Recognition of the UPF0435 protein BT9727_0383 by a minibinder

An isoleucine near the start of a helix offered a binder both a branched hydrophobic side chain and a backbone open to hydrogen bonding. It belonged to the target, the UPF0435 protein BT9727_0383 from Bacillus thuringiensis subsp. konkukian. All structures and binding effects described here were computed, and none was measured in a laboratory.

The target sequence: MDLSVKSEENVEYMVEAIKEKLRMVNAGAMRAASFNEEMYEDLRDIYEHVMKRETFSISEMQAITEELGTLIKK

The starting binder, a three-helix protein of 86 residues: SSEEERERLKRRLLRNAVRIARALVGRAERLIEEGDEANEGEIEILLTGAGAVLQLAYEAVLFERPEAYNEDAGEEFRAWRRSDRQ

That isoleucine, target I58, met the binder's first two helices and the loop leading to its third. Below, target residues are labelled as such, and all others are the binder's. Each candidate was made from the current lead, initially the starting design, and its swaps were carried forward only where stated.

The first candidate was R30E+E44A+L56I+D84R. R30 had no steady partner, E44 hydrogen-bonded to the backbone of target G28 and A29, L56 lay against target F56, S57 and I58, and D84 faced the like-charged target D45. Against the current lead, predicted binding was equivalent. R84 formed a salt bridge with target D45 and I56 met target I58 and M61, while A44 lost the hydrogen bonds, so gains and losses may have cancelled.

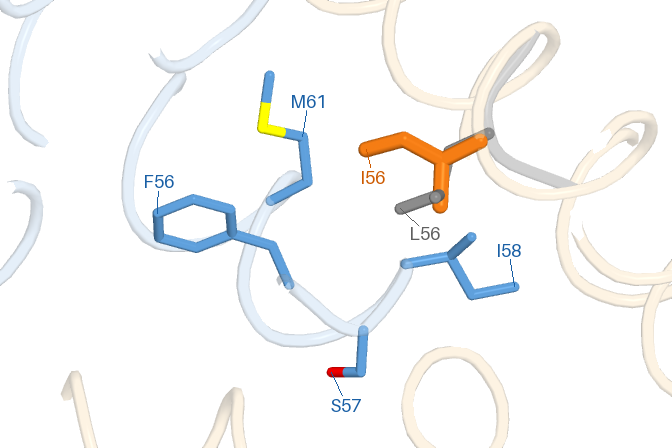
L56I beside target F56, S57, I58 and M61, with the old side chain gray, the new one orange and target residues blue. In every panel, a dashed line is a polar contact in that particular model; the discussion ignores those that don't recur across predictions.

In I20Q+E44W+L46N+R65L, the old I20 rested on target I58 and Q62, E44 held the target loop, L46 grazed target T65, and R65 sat near target R23. This variant showed a loss in predicted affinity. W44 made no backbone hydrogen bonds, and Q20 put a polar amide against target I58, plausibly a poor match.

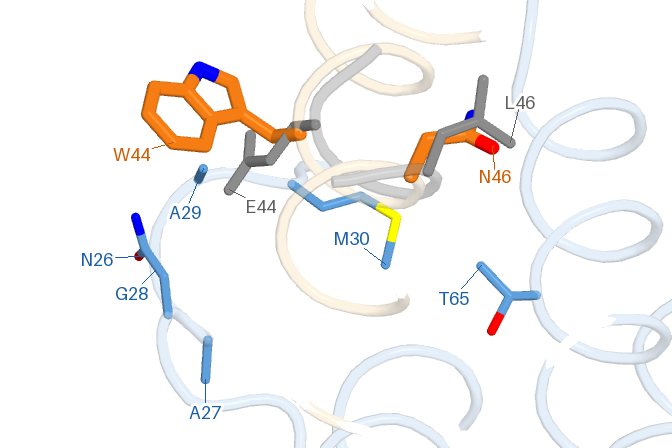
E44W and L46N with the target's N26 to M30 loop and T65.

A23E+A38D replaced alanines that brushed target Q62 and leaned on target K74, respectively. When it was introduced, modelled binding held steady. E23 gained a hydrogen bond to target Q62, but D38 formed no salt bridge with the lysine despite its opposite charge.

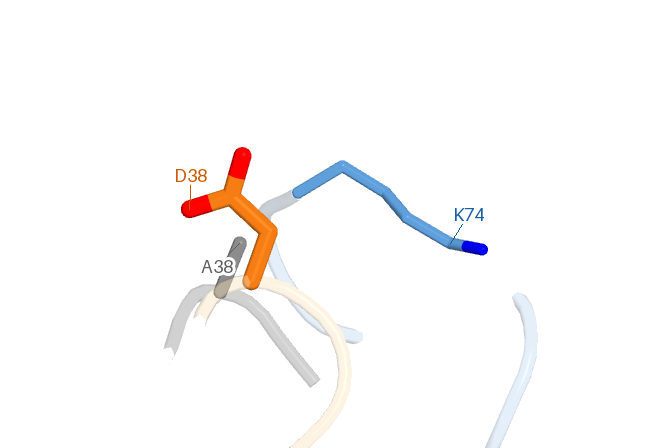
A38D beside target K74.

R27K+A38E+G41M+A52Q altered the salt bridge from R27 to target E66 and enlarged small helix 2 residues: A38 by target K74, G41 by target A29 and I72, and A52 by target L22, R23 and M61. Predicted binding came out weaker than for the current lead. M41 and Q52 made fuller contact, but K27 lost its partner and E38 hardly reached its own. Added bulk apparently did not compensate.

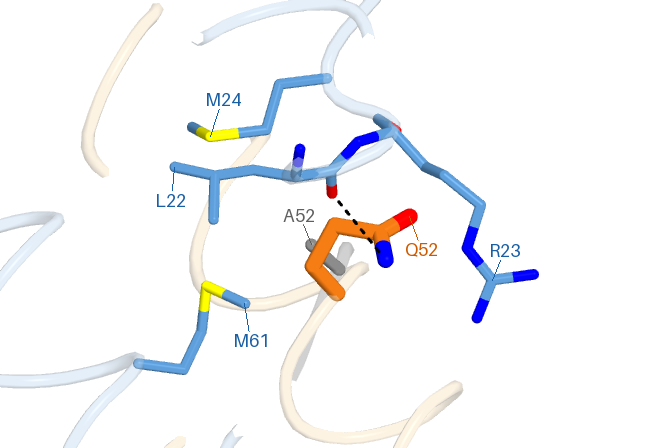
A52Q among target L22, R23, M24 and M61.

Next came A38D+E42N+E44K+E67D. A38 touched target K74, E42 formed a salt bridge with it, E44 held the target loop, and E67 rested on target T55. Candidate and current lead were computed to be equivalent. The salt bridge and loop contacts vanished, perhaps offset by new hydrogen bonds from the D38 backbone to target K74 and from D67 to target T55.

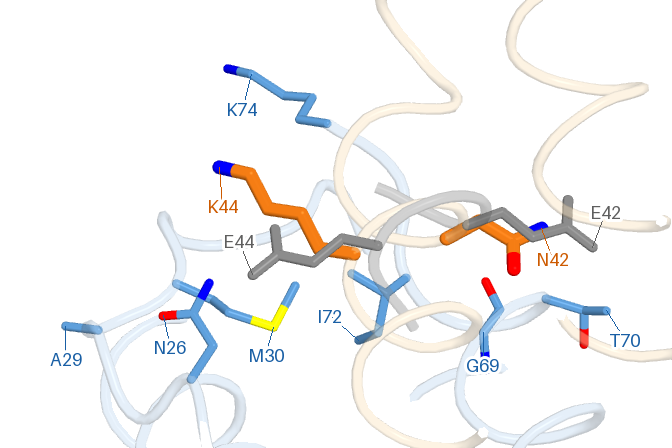
E42N and E44K with target residues including A29, G69 and K74.

A38D+E67S+R78Y+R81H again changed the neighbours of target K74 and T55, along with arginines in helix 3. R78 had paired with target E66, and R81 with target D42, D45 and E67. The variant showed a large loss in predicted affinity. The binder shifted, leaving Y78 and H81 near target T55, which suggested that the lost salt bridges had helped to position helix 3.

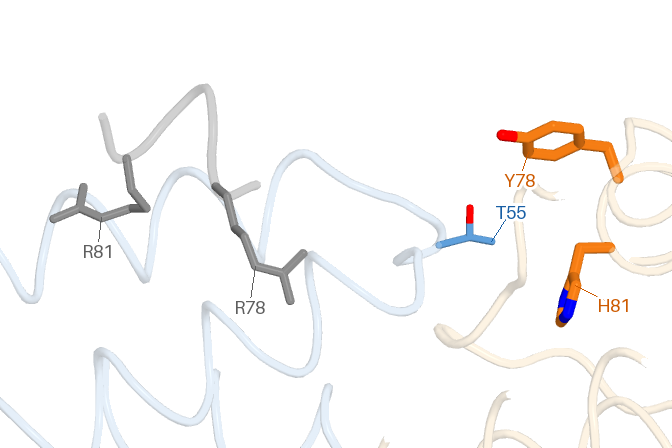
R81H and R78Y near target T55, with the old binder laid onto the new pose.

In A23Q+A57F+D72N+F77I, the first three positions had only skimmed target Q62, I58 and S59, whereas F77 nestled among target H49, A63, I64 and E67. With these swaps introduced, modelled binding declined. Q23 and F57 gained contacts, but I77 made no steady ones, and the A68 backbone lost its bond to target I58. Isoleucine probably lacked the reach of the aromatic ring.

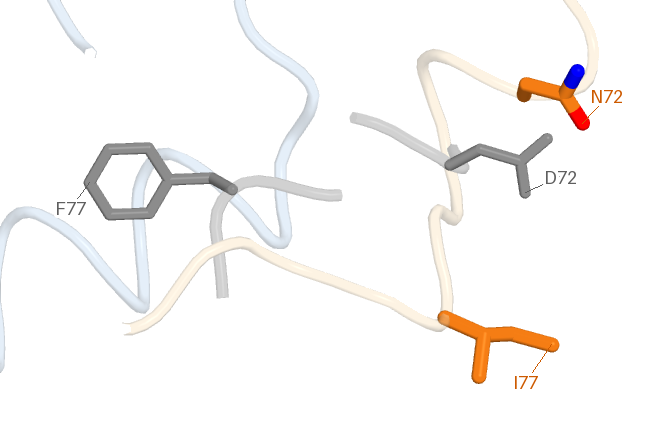
F77I and D72N, with the old binder laid onto the new pose and no target residue close enough to draw.

T48A+R65E changed a threonine lying on target M24 and A27 and the loop arginine near target R23. Predicted binding came out about equal to that of the current lead. A48 kept the same neighbours, suggesting that the hydroxyl was dispensable. E65 hydrogen-bonded to target T55, while polar links to target K74 were lost elsewhere.

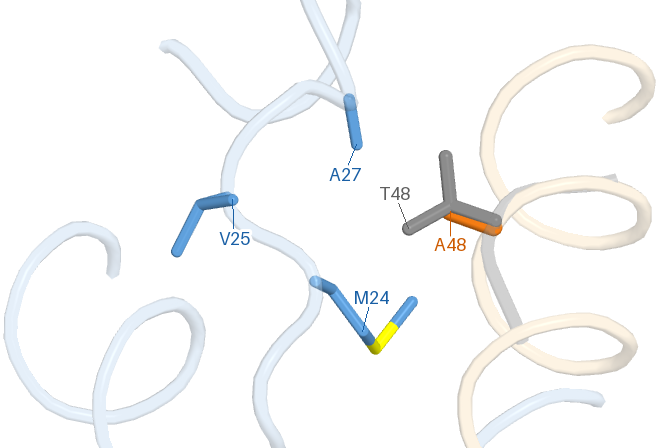
T48A beside target M24, V25 and A27.

A23E+Y69F+A73D+D84R followed. A23 had grazed target Q62, the loop residue Y69 had no steady partner, A73 touched target E60, and D84 faced target D45. Against the current lead, predicted binding was stronger, and all four swaps were carried forward. F69 settled on target I58, E23 bonded to target Q62, and R84 turned repulsion into a salt bridge. D73 paired with target R53 and bonded to target S57, despite the nearby acid of target E60. Since A23E and D84R had appeared in neutral candidates, the other two swaps were plausible contributors, though neither was isolated.

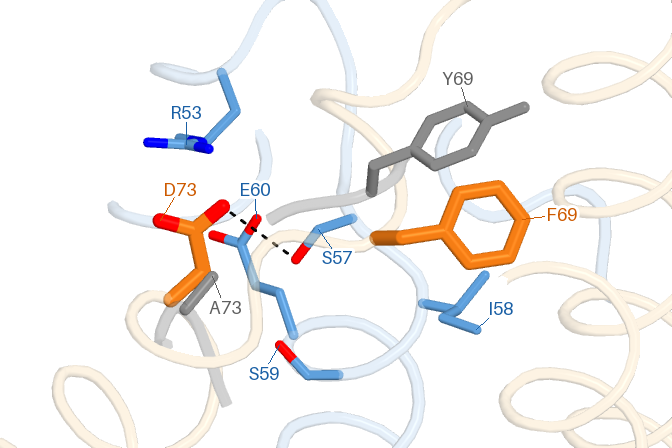
A73D and Y69F with target R53, S57, I58, S59 and E60.

In E44Q+T48V+E59Q+R85W, the old E44 held the target loop, T48 lay on target M24 and A27, and E59 and R85 formed salt bridges with target R23 and E67, respectively. The variant showed a loss in computed affinity. Q44 and V48 preserved most local contacts, and W85 reached target M39 and D42. Both salt bridges disappeared, as did the one from E42 to target K74, making lost charge pairing a likely cause.

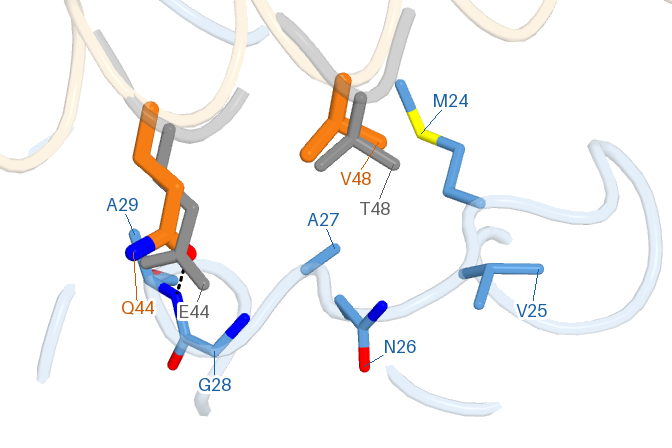
E44Q and T48V along target residues M24 to A29.

E37P+T48F+A68V+D73A involved the unpartnered E37, T48 on target M24 and A27, A68 with its backbone bond to target I58, and D73 with its links to target R53 and S57. When it was introduced, predicted binding held steady. F48 also reached target N26, V68 kept the backbone bond, and A73 touched only target E60. The polar contacts of D73 thus seemed dispensable, unless the other swaps had compensated.

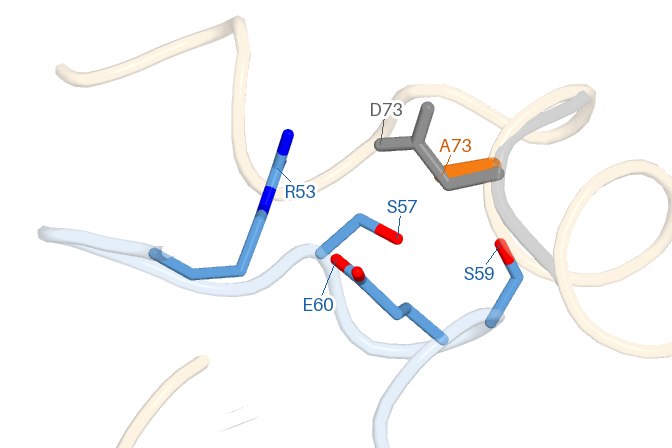
D73A near target R53, S57, S59 and E60.

Q55L+L56M+R81Q+R85K replaced Q55 at the edge of target R23, L56 on target F56 to I58, and arginines serving the acidic patch of target D42, D45 and E67. Modelled binding came out far weaker than for the current lead. L55 and M56 found packing partners, but Q81 kept only a hydrogen bond to target E67, which K85 scarcely reached. The loop also lost its backbone bonds to target S57, I58 and S59, so weaker charge pairing may have loosened a wider area.

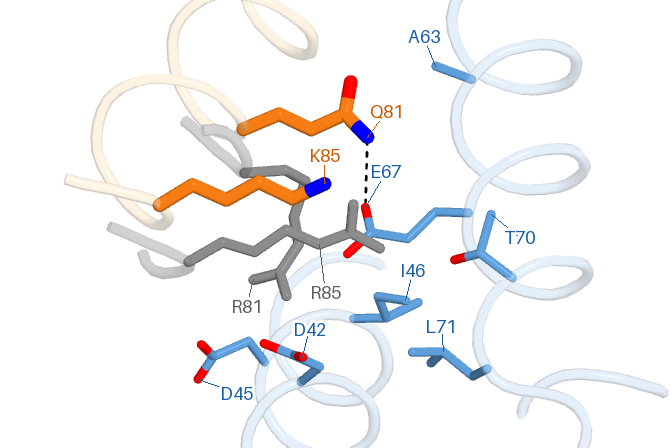
R81Q and R85K with target residues including D42, D45 and E67.

In L46W+T48Y+N70Y+W80Y, the old L46 skimmed target T65 and E66, T48 met target M24 and A27, N70 made backbone hydrogen bonds with target S57 and S59, and W80 covered target D45 and H49. The variant showed a large loss in predicted affinity. W46, Y48 and Y80 all made contact, but Y70 had no steady partner. Disruption of the binder's loop was one possible cause, and crowding along helix 2 another.

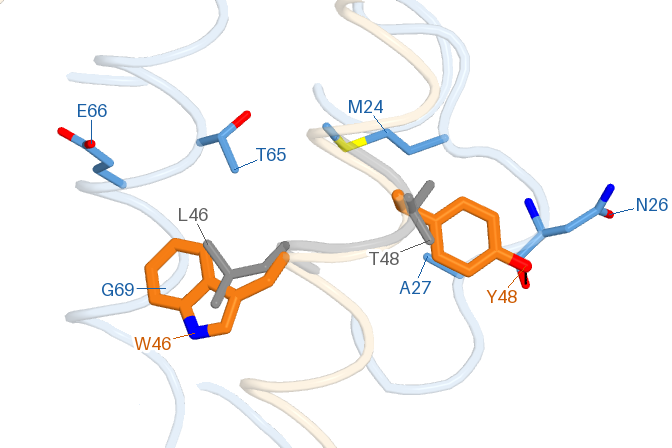
T48Y and L46W with target M24, N26, A27, T65, E66 and G69.

I20S+L24H+F69M+R85K changed I20 and F69, both on target I58, together with L24 on target Q62, T65 and E66, and R85, paired with target E67. With these swaps introduced, computed binding declined. K85 kept the salt bridge, and S20 and H24 hydrogen-bonded to target Q62 and T65. Neither S20 nor M69 held target I58, suggesting that polar bonds were a poor substitute for its hydrophobic cover.

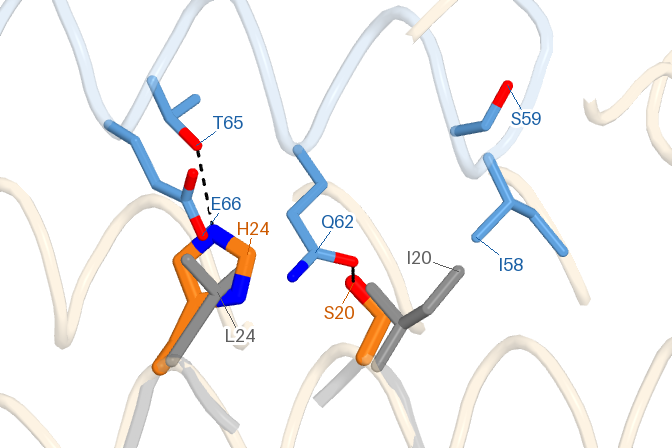
L24H and I20S facing target I58, S59, Q62, T65 and E66.

A38D+E44K+I45A+A52D lay wholly in helix 2. A38 had touched target K74, E44 held the target loop, I45 sat among target M30, L68, G69 and I72, and A52 bordered target L22 to M24 and M61. Predicted binding came out far weaker, and the binder could not be placed reliably, so no contacts explained the result. A38D and E44K had been tolerated earlier, which cast suspicion on shrinking I45 or putting a charge in the largely nonpolar surroundings of A52.

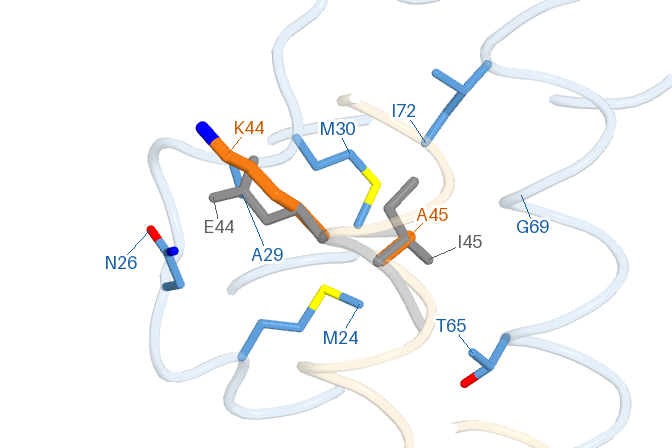
I45A and E44K with target residues including A29, M30, G69 and I72.

E44S+T48M+G49N+R81H altered E44 and T48 along the target loop, G49 close to target M24 and T65, and R81 at the acidic patch. Against the current lead, predicted binding was far weaker, again with no dependable model of the complex. Loss of the arginine fitted the earlier results at that position, although a side chain in place of G49 might also have crowded the interface.

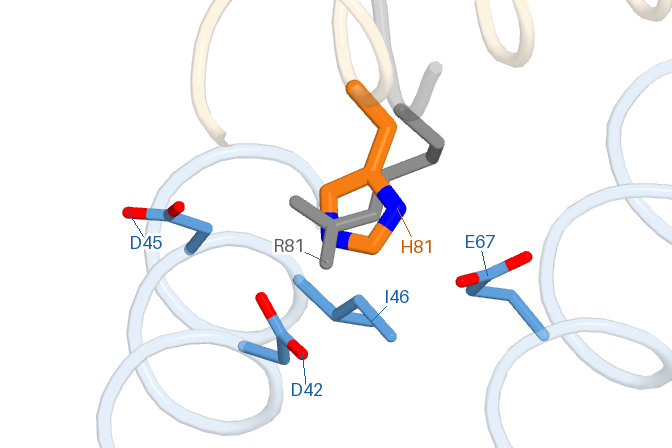
R81H with target D42, D45, I46 and E67.

E23S+T48V changed the glutamate bonded to target Q62 and the threonine on target M24 and A27. The variant showed a gain in predicted affinity and became the current lead. Both new residues kept the old partners, so the contacts did not explain the gain. Serine may have made its bond with less flexibility to lose, and valine may have suited the nonpolar neighbours, though T48V had also appeared in a candidate predicted to be weaker.

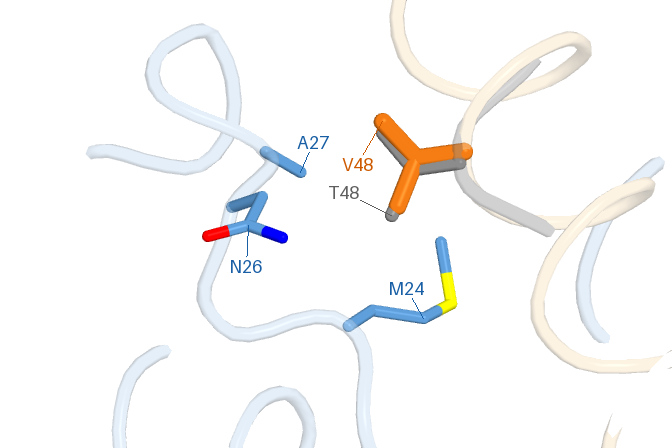
T48V beside target M24, N26 and A27.

In R27Q+Q55E+A68V+D72E, the old R27 paired with target E66, Q55 brushed target R23, A68 bonded to the backbone of target I58, and D72 had no steady partner. When the swaps were introduced, modelled binding improved slightly, and they were kept. Q27 held target E66 by a hydrogen bond, V68 preserved the backbone link, and E72 remained free. E55 gained a salt bridge to target R23, a possible source of the small advantage.

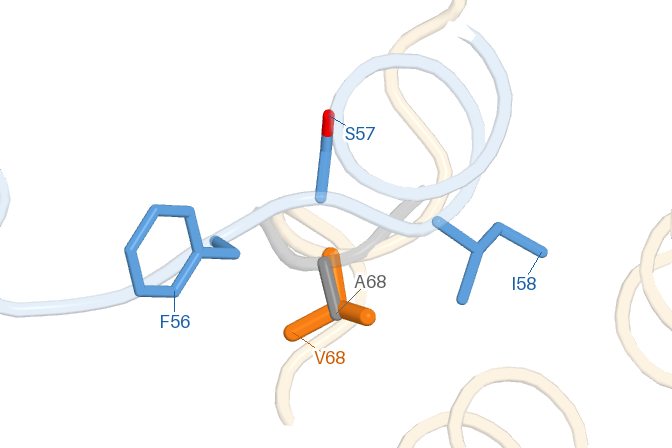
A68V alongside target F56, S57 and I58.

That candidate was the best overall, with a confidently modelled interface and predicted binding far better than at the start. It differed from the starting design by A23S+R27Q+T48V+Q55E+A68V+Y69F+D72E+A73D+D84R.

Its sequence: SSEEERERLKRRLLRNAVRIARSLVGQAERLIEEGDEANEGEIEILLVGAGAVLELAYEAVLFERPEVFNEEDGEEFRAWRRSRRQ

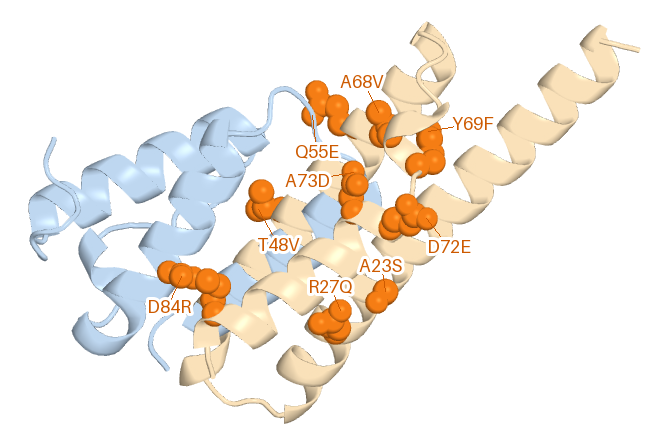
The whole final complex, with the target pale blue, the binder pale orange and side chains that differ from the start as orange spheres.

Because swaps always came in groups, the preferences of single positions remained inferences. The predictions favored hydrophobic cover for target I58 from I20, V53, L56 and F69, beside backbone hydrogen bonds from positions 68, 70 and 74 to target I58 and S59. On helix 2 they favored branched nonpolar side chains at 45 and 48, and acids at 55 and 59 facing target R23. On helix 3 they favored aromatic rings at 77 and 80 against target H49, and arginines at 81, 84 and 85 facing target D42, D45 and E67. Positions 44, 48 and 73 tolerated some variety.

The clearest change to avoid was replacing R81, since every candidate that did so was predicted to bind far more weakly. The predictions also went against candidates that made position 20 polar, shrank I45 or F77, replaced N70 with a ring, or enlarged G49 or A52.